# Nanobody mutations at the interface with an Escherichia coli LprI family lysozyme inhibitor

Target sequence: RMAFANADSDLSTVWSKLTPAKKKDLLPSQRQWIKTKDAMCGKVSMQGTDAEVKKMVDCQTQMTLSRIAFLRKQ

Starting nanobody, numbered sequentially along the chain: QVQLVESGGGLVQAGGSLRLSCAASGISFGIKAMGWYRQAPGKERELVAGIILDAELTYYADSVKGRFTISRDNAKNTVYLQMNSLKPEDTAVYYCAAFGSGDGSRKYWGQGTQVTVSS

Structure prediction before any mutation:
């Protein structure tokens, strides 16, 4: 079971609980954040050595948890 | 074009500290994140620390948490890596990277700065 899948699910939940006005205001930054995270960490993939995949997944997970914390303060 | 200039590398004894700097010049408004990667001889380049510039989001590899701090100055497009409690295992060429906006991964790389930690 991947920790990223749990973090991604939690992100979706936090996002869904934002008011429509907050979603509208934040959507452009959320979309840019996704692109920037993927560029920095690498997209989630099972290609590469186990160590390479683990580092990419850990980066994606950590970034997602940080974004959740940011969104909860909005 | 974005050009990245790293500085601050060198030789230091274990337990010591170094501060790396990366100045980005050129298209300053298009950069959304910056980070430090490192590559030791015979090893894969790895992300050490990153910062997403339009939010308070930072990332640290497990091997450097608590020892390294990434920061930026207020005039954006310059980032620092404060490296404390250095270990021989931190020996590598450290590369600054910058990440542009838009689809795809417009990545810009510096030439790298050598960090050598002696025991």
């Amino acid at each position: 079971r991947m920790a990223f899948a749990n973090a991604d699910s939690d992100l979706s939940t936090v996002w869904s609980k934002l008011t429509p006005a907050k979603k509208k205001d934040l959507l452009p930054s959320q979309r840019q954040w996704i692109k920037t995270k993927d560029a920095m960490c690498g997209k989630v993939s099972m290609q590469g050595t186990d160590a390479e995949v683990k580092k990419m997944v850990d980066c994606q997970t950590q970034m997602t948890l940080s974004r959740i914390a940011f969104l909860r303060k909005q | 074009q974005v050009q990245l200039v790293e500085s601050g590398g060198g030789l230091v004894q274990a337990g010591g500290s170094l501060r790396l700097s990366c100045a980005a010049s050129g298209i300053s408004f298009g950069i959304k994140a910056m980070g430090w990667y490192r590559q030791a001889p015979g090893k894969e380049r790895e992300l050490v620390a990153g910062i997403i510039l339009d939010a308070e989001l930072t990332y640290y590899a497990d091997s450097v948490k608590g020892r390294f701090t990434i920061s930026r100055d207020n005039a954006k497009n310059t980032v620092y890596l404060q490296m404390n409690s250095l270990k021989p295992e931190d020996t590598a060429v450290y590369y600054c990277a910058a990440f542009g906006s838009g689809d795809g991964s417009r990545k810009y790389w510096g030439q790298g700065t050598q960090v050598t930690v002696s025991s």

All structures and binding effects described here were computed with a model rather than measured.

## 1. Positions 32, 54 and 101

Mutating nanobody Lys32 to Asn, Asp54 to Glu and Ser101 to Thr was predicted to be beneficial, and this mutant became the baseline. In CDR2, Asp54 had made no lasting contact, whereas Glu54 hydrogen-bonded to target Ser29 and formed a salt bridge with target Arg67. In CDR1, Asn32 stayed against target Gln32 and also reached Thr36. Thr101 in CDR3, like the serine, only grazed target Gln32. The new charge pair was a plausible contributor, although no mutation was isolated.

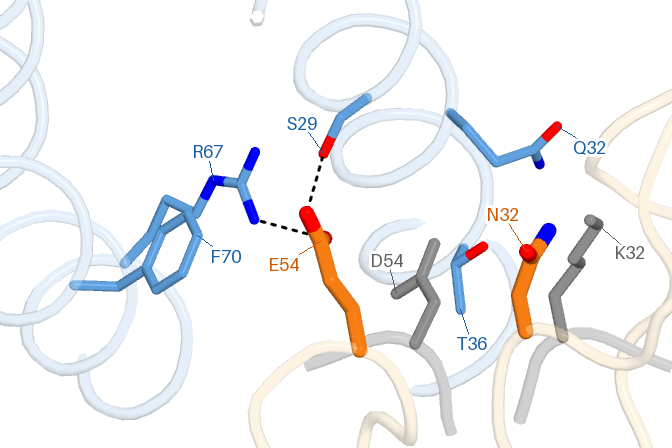
Lys32 to Asn and Asp54 to Glu near target Ser29, Gln32, Thr36 and Arg67, with old side chains gray, new ones orange and target residues blue. These views use one predicted model apiece and draw its polar contacts as dashes; only those that persist from model to model count as bonds in the text.

## 2. Positions 52, 59 and 102

The mutant combining Ile52 to Val, Tyr59 to Glu and Gly102 to Leu was expected to be a far weaker binder and could not be placed reliably. In the baseline's CDR2, Ile52 lay against target Thr36 and Met63, and Tyr59 against target Cys59 and Gln62; Gly102 in CDR3 made only glancing contact. Shortening one side chain and charging another may have undermined this packing.

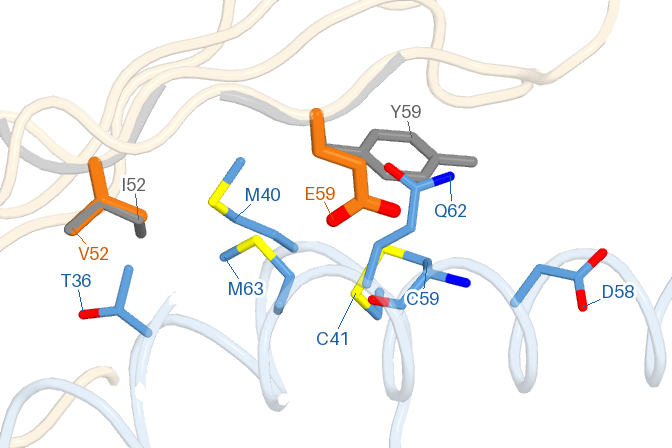
Tyr59 to Glu and Ile52 to Val, laid onto the baseline pose near target Thr36, Cys59, Gln62 and Met63.

## 3. Positions 32, 54 and 101

Asn32 to Gln, Glu54 to Ser and Thr101 to His were together predicted to be strongly deleterious. No dependable binding mode emerged. Serine could not reproduce the salt bridge from Glu54 to target Arg67, but the larger side chains at 32 and 101, both previously beside target Gln32, may also have interfered.

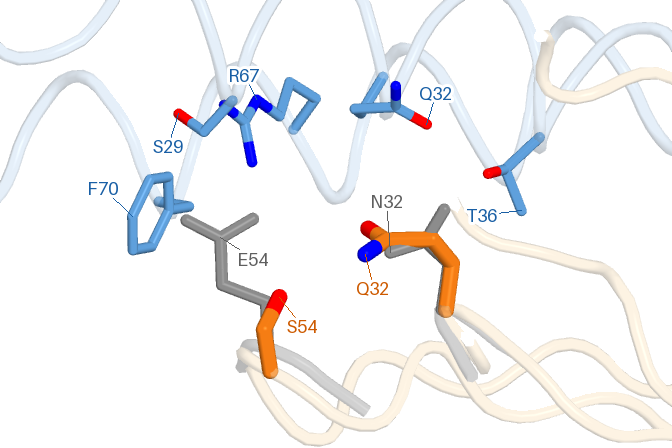
Asn32 to Gln and Glu54 to Ser, with target Ser29, Gln32, Thr36 and Arg67.

## 4. Positions 54, 59 and 107

With Glu54 to Leu, Tyr59 to Leu and Lys107 to Leu, the nanobody was expected to be a weaker binder. Leu54 lost the polar bonds to target Ser29 and Arg67. Leu59 met target Gln62 and Met63 instead of Cys59 and Gln62, while Leu107 in CDR3 only skimmed target Ala39, where lysine had rested, and Met40. The pose moved, separating nanobody Asn32 from target Gln32 and nanobody Ala55 from target Phe70, and breaking the Tyr60 backbone hydrogen bond to target Gln62. Losing the glutamate may have removed an anchor.

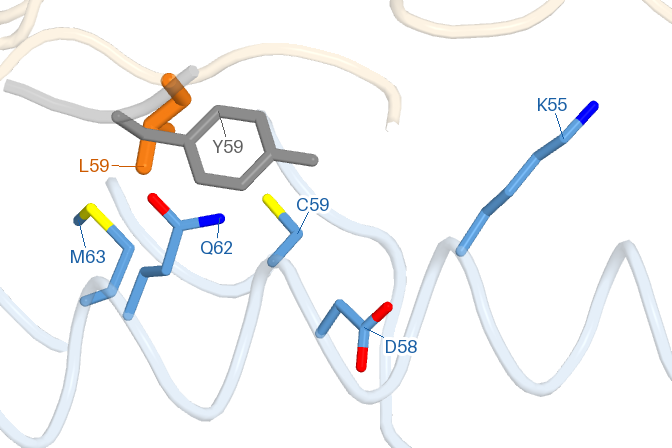
Tyr59 to Leu, with target Cys59, Gln62 and Met63.

## 5. Position 59

Tyr59 to Val alone was predicted to be neutral, and the baseline was retained. Valine preserved the contacts with target Cys59 and Gln62 and added Met63. This helical surface apparently accepted a small aliphatic group as readily as a phenol ring.

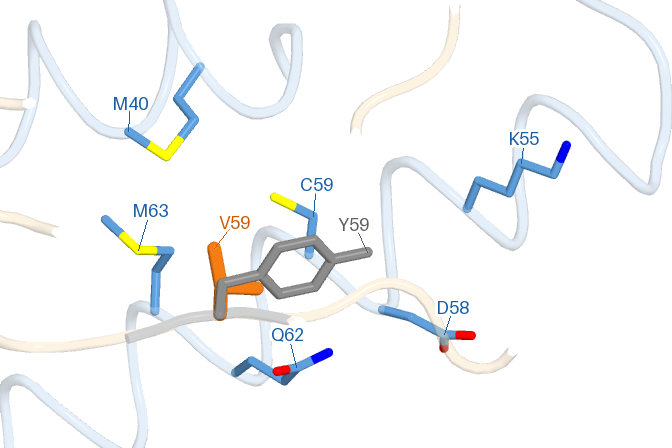
Tyr59 to Val, with target Cys59, Gln62 and Met63.

## 6. Positions 99, 102 and 107

The CDR3 mutations Phe99 to Leu, Gly102 to Ser and Lys107 to Arg were jointly predicted to be deleterious. Leu99 still lay against target Ala39 and Met40, and Arg107 hydrogen-bonded to the Ala39 backbone. Ser102 lacked the glycine's faint contacts, however, and framework Tyr37 lost its hydrogen bond to the target Met40 backbone. The smaller residue at 99 may have seated the nanobody less well there.

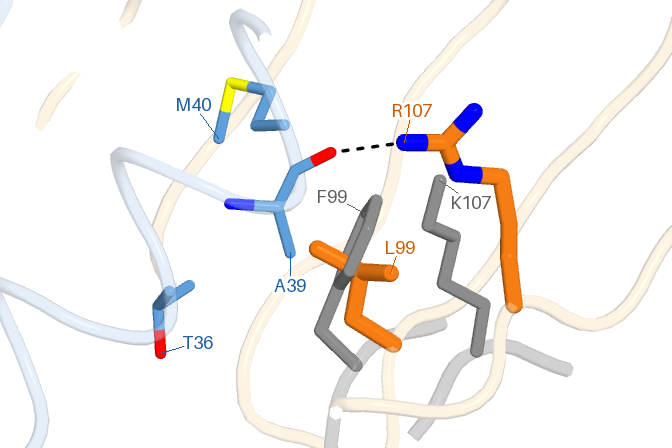
Phe99 to Leu and Lys107 to Arg, with target Thr36, Ala39 and Met40.

## 7. Position 101

Changing Thr101 to Val left predicted binding about the same, so threonine stayed. These similarly shaped residues both merely brushed target Gln32, suggesting that the hydroxyl contributed little.

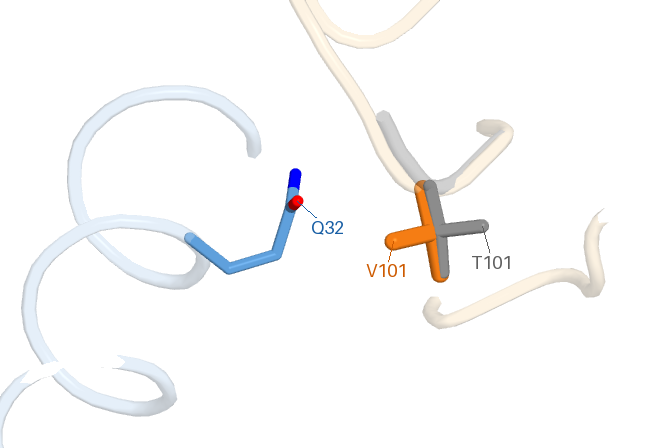
Thr101 to Val beside target Gln32.

## 8. Positions 53, 57 and 58

Leu53 to Tyr, Leu57 to Ser and Thr58 to Lys, all in CDR2, gave what was expected to be a stronger binder, which became the baseline. Neither residue at 53 engaged the target consistently. Ser57 traded the leucine's packing against target Ser66 and Phe70 for light contacts, and Lys58 remained as peripheral as threonine.

The added contacts arose elsewhere: nanobody Ile52 reached target Trp33 and Lys37, and Glu54 settled against target Phe70, although Asn32 left target Gln32. Less bulk at 57 may have let the loop fit more closely, but the mutations were not tested separately.

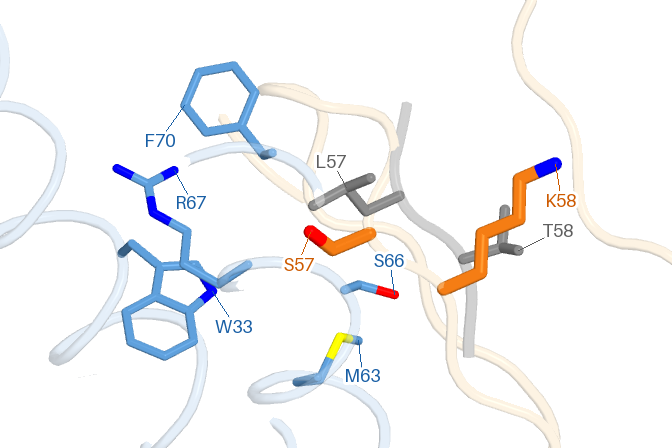
Leu57 to Ser and Thr58 to Lys, with target Trp33, Met63, Ser66, Arg67 and Phe70.

## 9. Position 55

The Ala55 to Phe mutant was expected to be a weaker binder. Both side chains contacted target Phe70, but neighboring nanobody Glu54 lost its own contact with that ring. The bulkier CDR2 residue probably crowded a site already served by a methyl group.

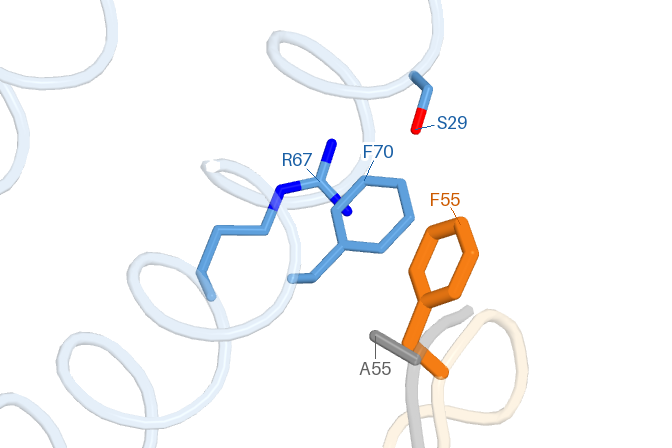
Ala55 to Phe, with target Ser29, Arg67 and Phe70.

## 10. Position 51

Ile51 to Thr was predicted to be neutral and was not adopted. Either CDR2 residue only grazed target Met40 and Met63, so the added polarity presumably had little interface to disturb.

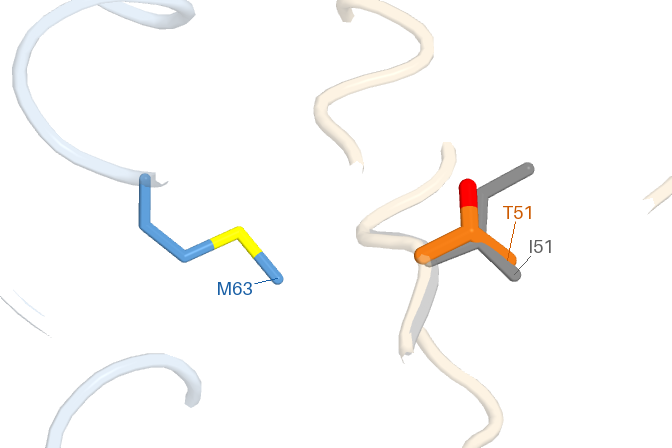
Ile51 to Thr near target Met63.

## 11. Positions 35, 54 and 59

Combining Gly35 to Leu, Glu54 to Asp and Tyr59 to Ser was predicted to be highly deleterious, and the complex could not be modelled with confidence. Gly35 in CDR1 had sat just within reach of target Met40, where leucine might not fit. The mutant also shortened the acid facing target Arg67 and removed the ring covering target Asp58, Cys59, Gln62 and Met63. Any of these could have contributed.

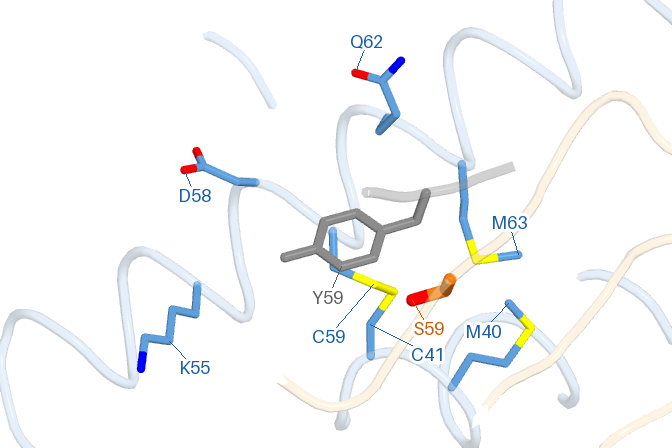
Tyr59 to Ser, with target Asp58, Cys59, Gln62 and Met63.

## 12. Position 59

For Tyr59 to Phe, the predicted effect was negligible, and the baseline stood. Phenylalanine kept the contacts with target Asp58, Cys59 and Gln62, though not Met63. As with valine, the tyrosine hydroxyl appeared dispensable.

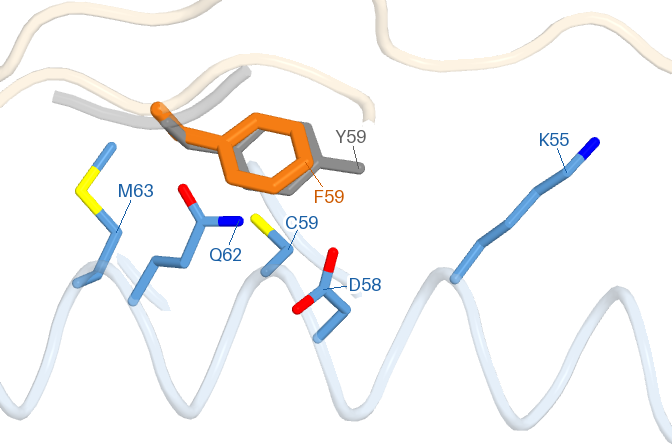
Tyr59 to Phe, with target Asp58, Cys59, Gln62 and Met63.

## 13. Positions 57, 59 and 105

The mutant carrying Ser57 to Arg, Tyr59 to Asn and Ser105 to Gly was expected to be a much weaker binder, and its placement was uncertain. Arginine brought bulk and positive charge to a position near target Arg67, and asparagine replaced a packing ring with a small amide. Glycine removed a CDR3 serine that had hydrogen-bonded to target Gln32 and Thr36 and leaned on Lys35. These possible costs could not be separated.

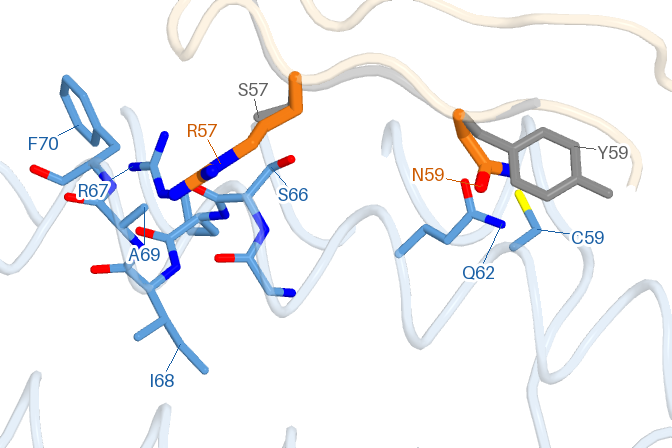
Tyr59 to Asn and Ser57 to Arg, laid onto the baseline pose near target Cys59, Gln62, Ser66 and Arg67.

## 14. Positions 50, 52 and 99

Gly50 to Trp, Ile52 to Trp and Phe99 to Met were predicted to be severely deleterious in combination. Trp50 pressed against target Met40, which glycine had scarcely reached. Trp52 kept target Trp33 and Thr36 but exchanged Lys37 and Met63 for Gln32, while Met99 added target Thr36 to Ala39 and Met40. Nanobody Asn32 left target Thr36, and Tyr37 lost its bond to the target Met40 backbone. The large indoles in CDR2 may have propped the surfaces apart.

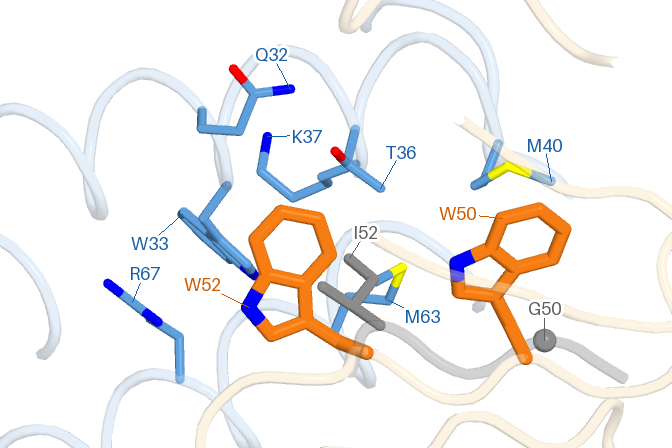
Ile52 to Trp and Gly50 to Trp, with target Gln32, Trp33, Thr36, Met40 and Met63.

## 15. Position 59

Tyr59 to Leu alone was predicted to be beneficial and was carried into the baseline. Leucine retained target Cys59, Gln62 and Met63 while releasing Asp58. Nanobody Ile52 gained target Met40 and left Trp33 and Thr36, and framework Leu47 lost its contact with that methionine.

Since valine and phenylalanine had been neutral, leucine's particular size and shape probably mattered beyond hydrophobicity. Its presence in mutant 4 suggested that the accompanying mutations, or the earlier background, accounted for that result.

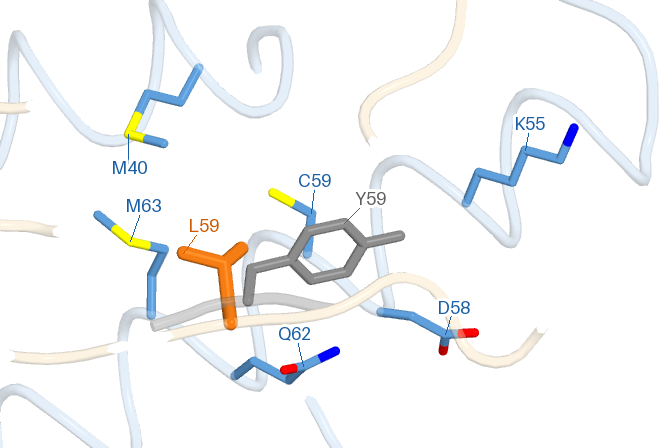
Tyr59 to Leu, with target Met40, Asp58, Cys59, Gln62 and Met63.

## 16. Positions 52, 55 and 59

A far weaker binder was expected from Ile52 to Thr, Ala55 to Arg and Leu59 to Asn. Thr52 lost target Met40 and only brushed Met63, and Asn59 retained just target Gln62. Arg55 still met target Phe70 but placed its charge near Lys73. Nanobody Leu47 regained target Met40, which apparently did not offset the thinner hydrophobic packing and possible repulsion.

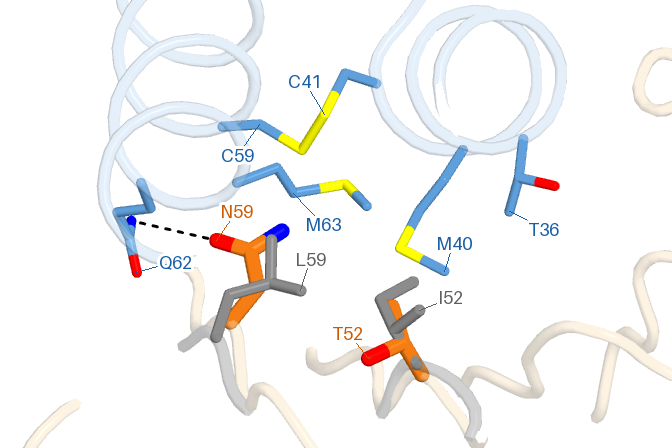
Leu59 to Asn and Ile52 to Thr, with target Met40, Cys59, Gln62 and Met63.

## 17. Positions 52, 102 and 103

Ile52 to Leu, Gly102 to Gln and Asp103 to Gly were collectively predicted to be neutral and were not kept. Leu52 held target Met63 but not Met40. In CDR3, the backbone hydrogen bond from 102 to target Gln32 disappeared, as did the faint contact from 103. These interactions seemed expendable, although opposing effects could have cancelled.

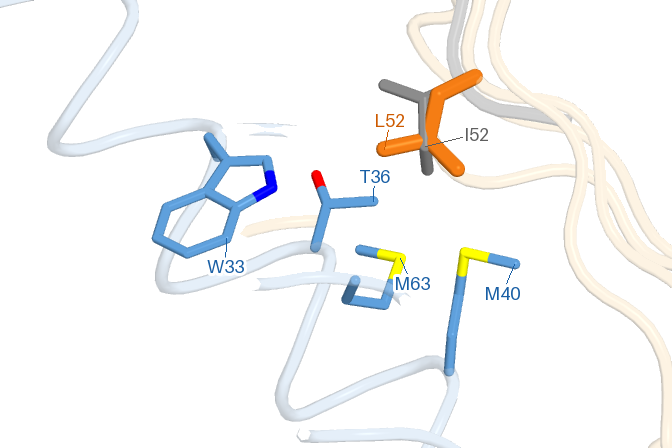
Ile52 to Leu, with target Trp33, Thr36, Met40 and Met63.

## 18. Positions 54, 59 and 99

The mutant with Glu54 to Asp, Leu59 to Gln and Phe99 to Val was expected to be a much weaker binder. Asp54 maintained the bonds to target Ser29 and Arg67 but lost Phe70. Gln59 kept the leucine's partners, and Val99 added target Thr36 to the phenylalanine's. Elsewhere, nanobody Ile52 left target Met40 and Gly102 lost its hydrogen bond, while Ala33 and Glu44 gained contacts with target Met40 and Glu52, respectively.

These changes hardly explained so large a drop; burying an amide against target Met63 was one possible cost.

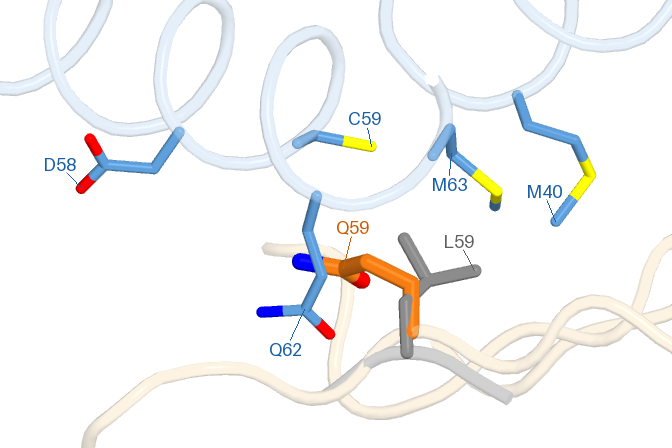
Leu59 to Gln, with target Cys59, Gln62 and Met63.

## 19. Position 103

Asp103 to Gly alone was predicted to be neutral, leaving the baseline in place. The aspartate's marginal contact with target Gln32 vanished, while nanobody Ser105 came against target Lys35 and hydrogen-bonded to its backbone. The acid thus appeared unnecessary in this background.

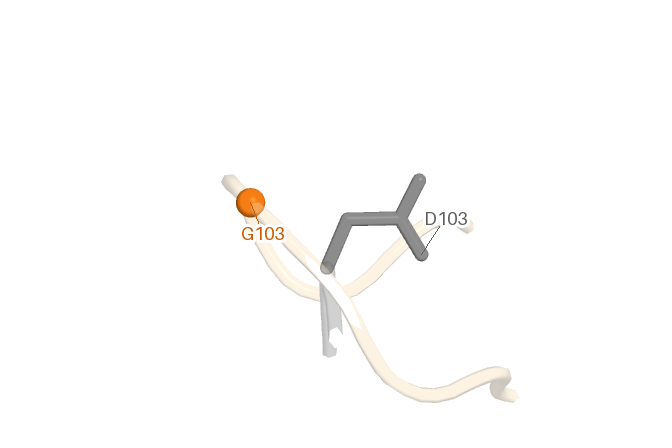
Close-up of Asp103 to Gly, with no target residue near enough to be drawn.

## Final design and target preferences

The best design was mutant 15, carrying Asn32, Tyr53, Glu54, Ser57, Lys58, Leu59 and Thr101. It was expected to be a far stronger binder than the starting nanobody, although its modelled interface was only moderately confident.

Final sequence: QVQLVESGGGLVQAGGSLRLSCAASGISFGINAMGWYRQAPGKERELVAGIIYEAESKLYADSVKGRFTISRDNAKNTVYLQMNSLKPEDTAVYYCAAFGTGDGSRKYWGQGTQVTVSS

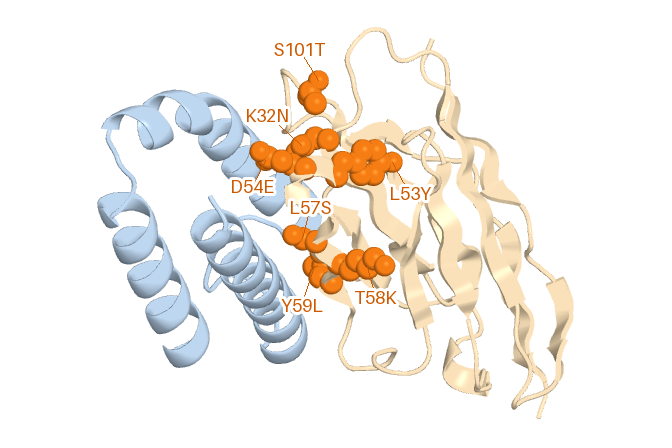
The final complex, with the target pale blue, the nanobody pale orange and side chains differing from the start as orange spheres.

The predictions favored compact hydrophobic packing on the target's helices: nanobody Leu59 against target Cys59, Gln62 and Met63, Ile52 against target Met40 and Met63, and Phe99 against target Ala39 and Met40. Position 59 had the clearest evidence, with leucine preferred and valine and phenylalanine each matching tyrosine. Every mutant that replaced Phe99 fared worse, though always with other mutations present.

Around this core, the favored design paired Glu54 with target Ser29, Arg67 and Phe70, kept small residues at 55 and 57, and hydrogen-bonded Asn32 to target Thr36. Framework Tyr37, Glu46 and Tyr60 supplied polar bonds to target Met40, Lys55 and Gln62, respectively. Positions 51, 101 and 103 tolerated the single mutations tested.

The predictions disfavored phenylalanine at 55. On the weaker evidence of combined mutations, they also argued against replacing Glu54, placing small polar or acidic residues or glutamine at 59, shrinking Ile52, adding bulk at 35, 50 or 52, and introducing arginine at 55 or 57 near the target's own positive charges.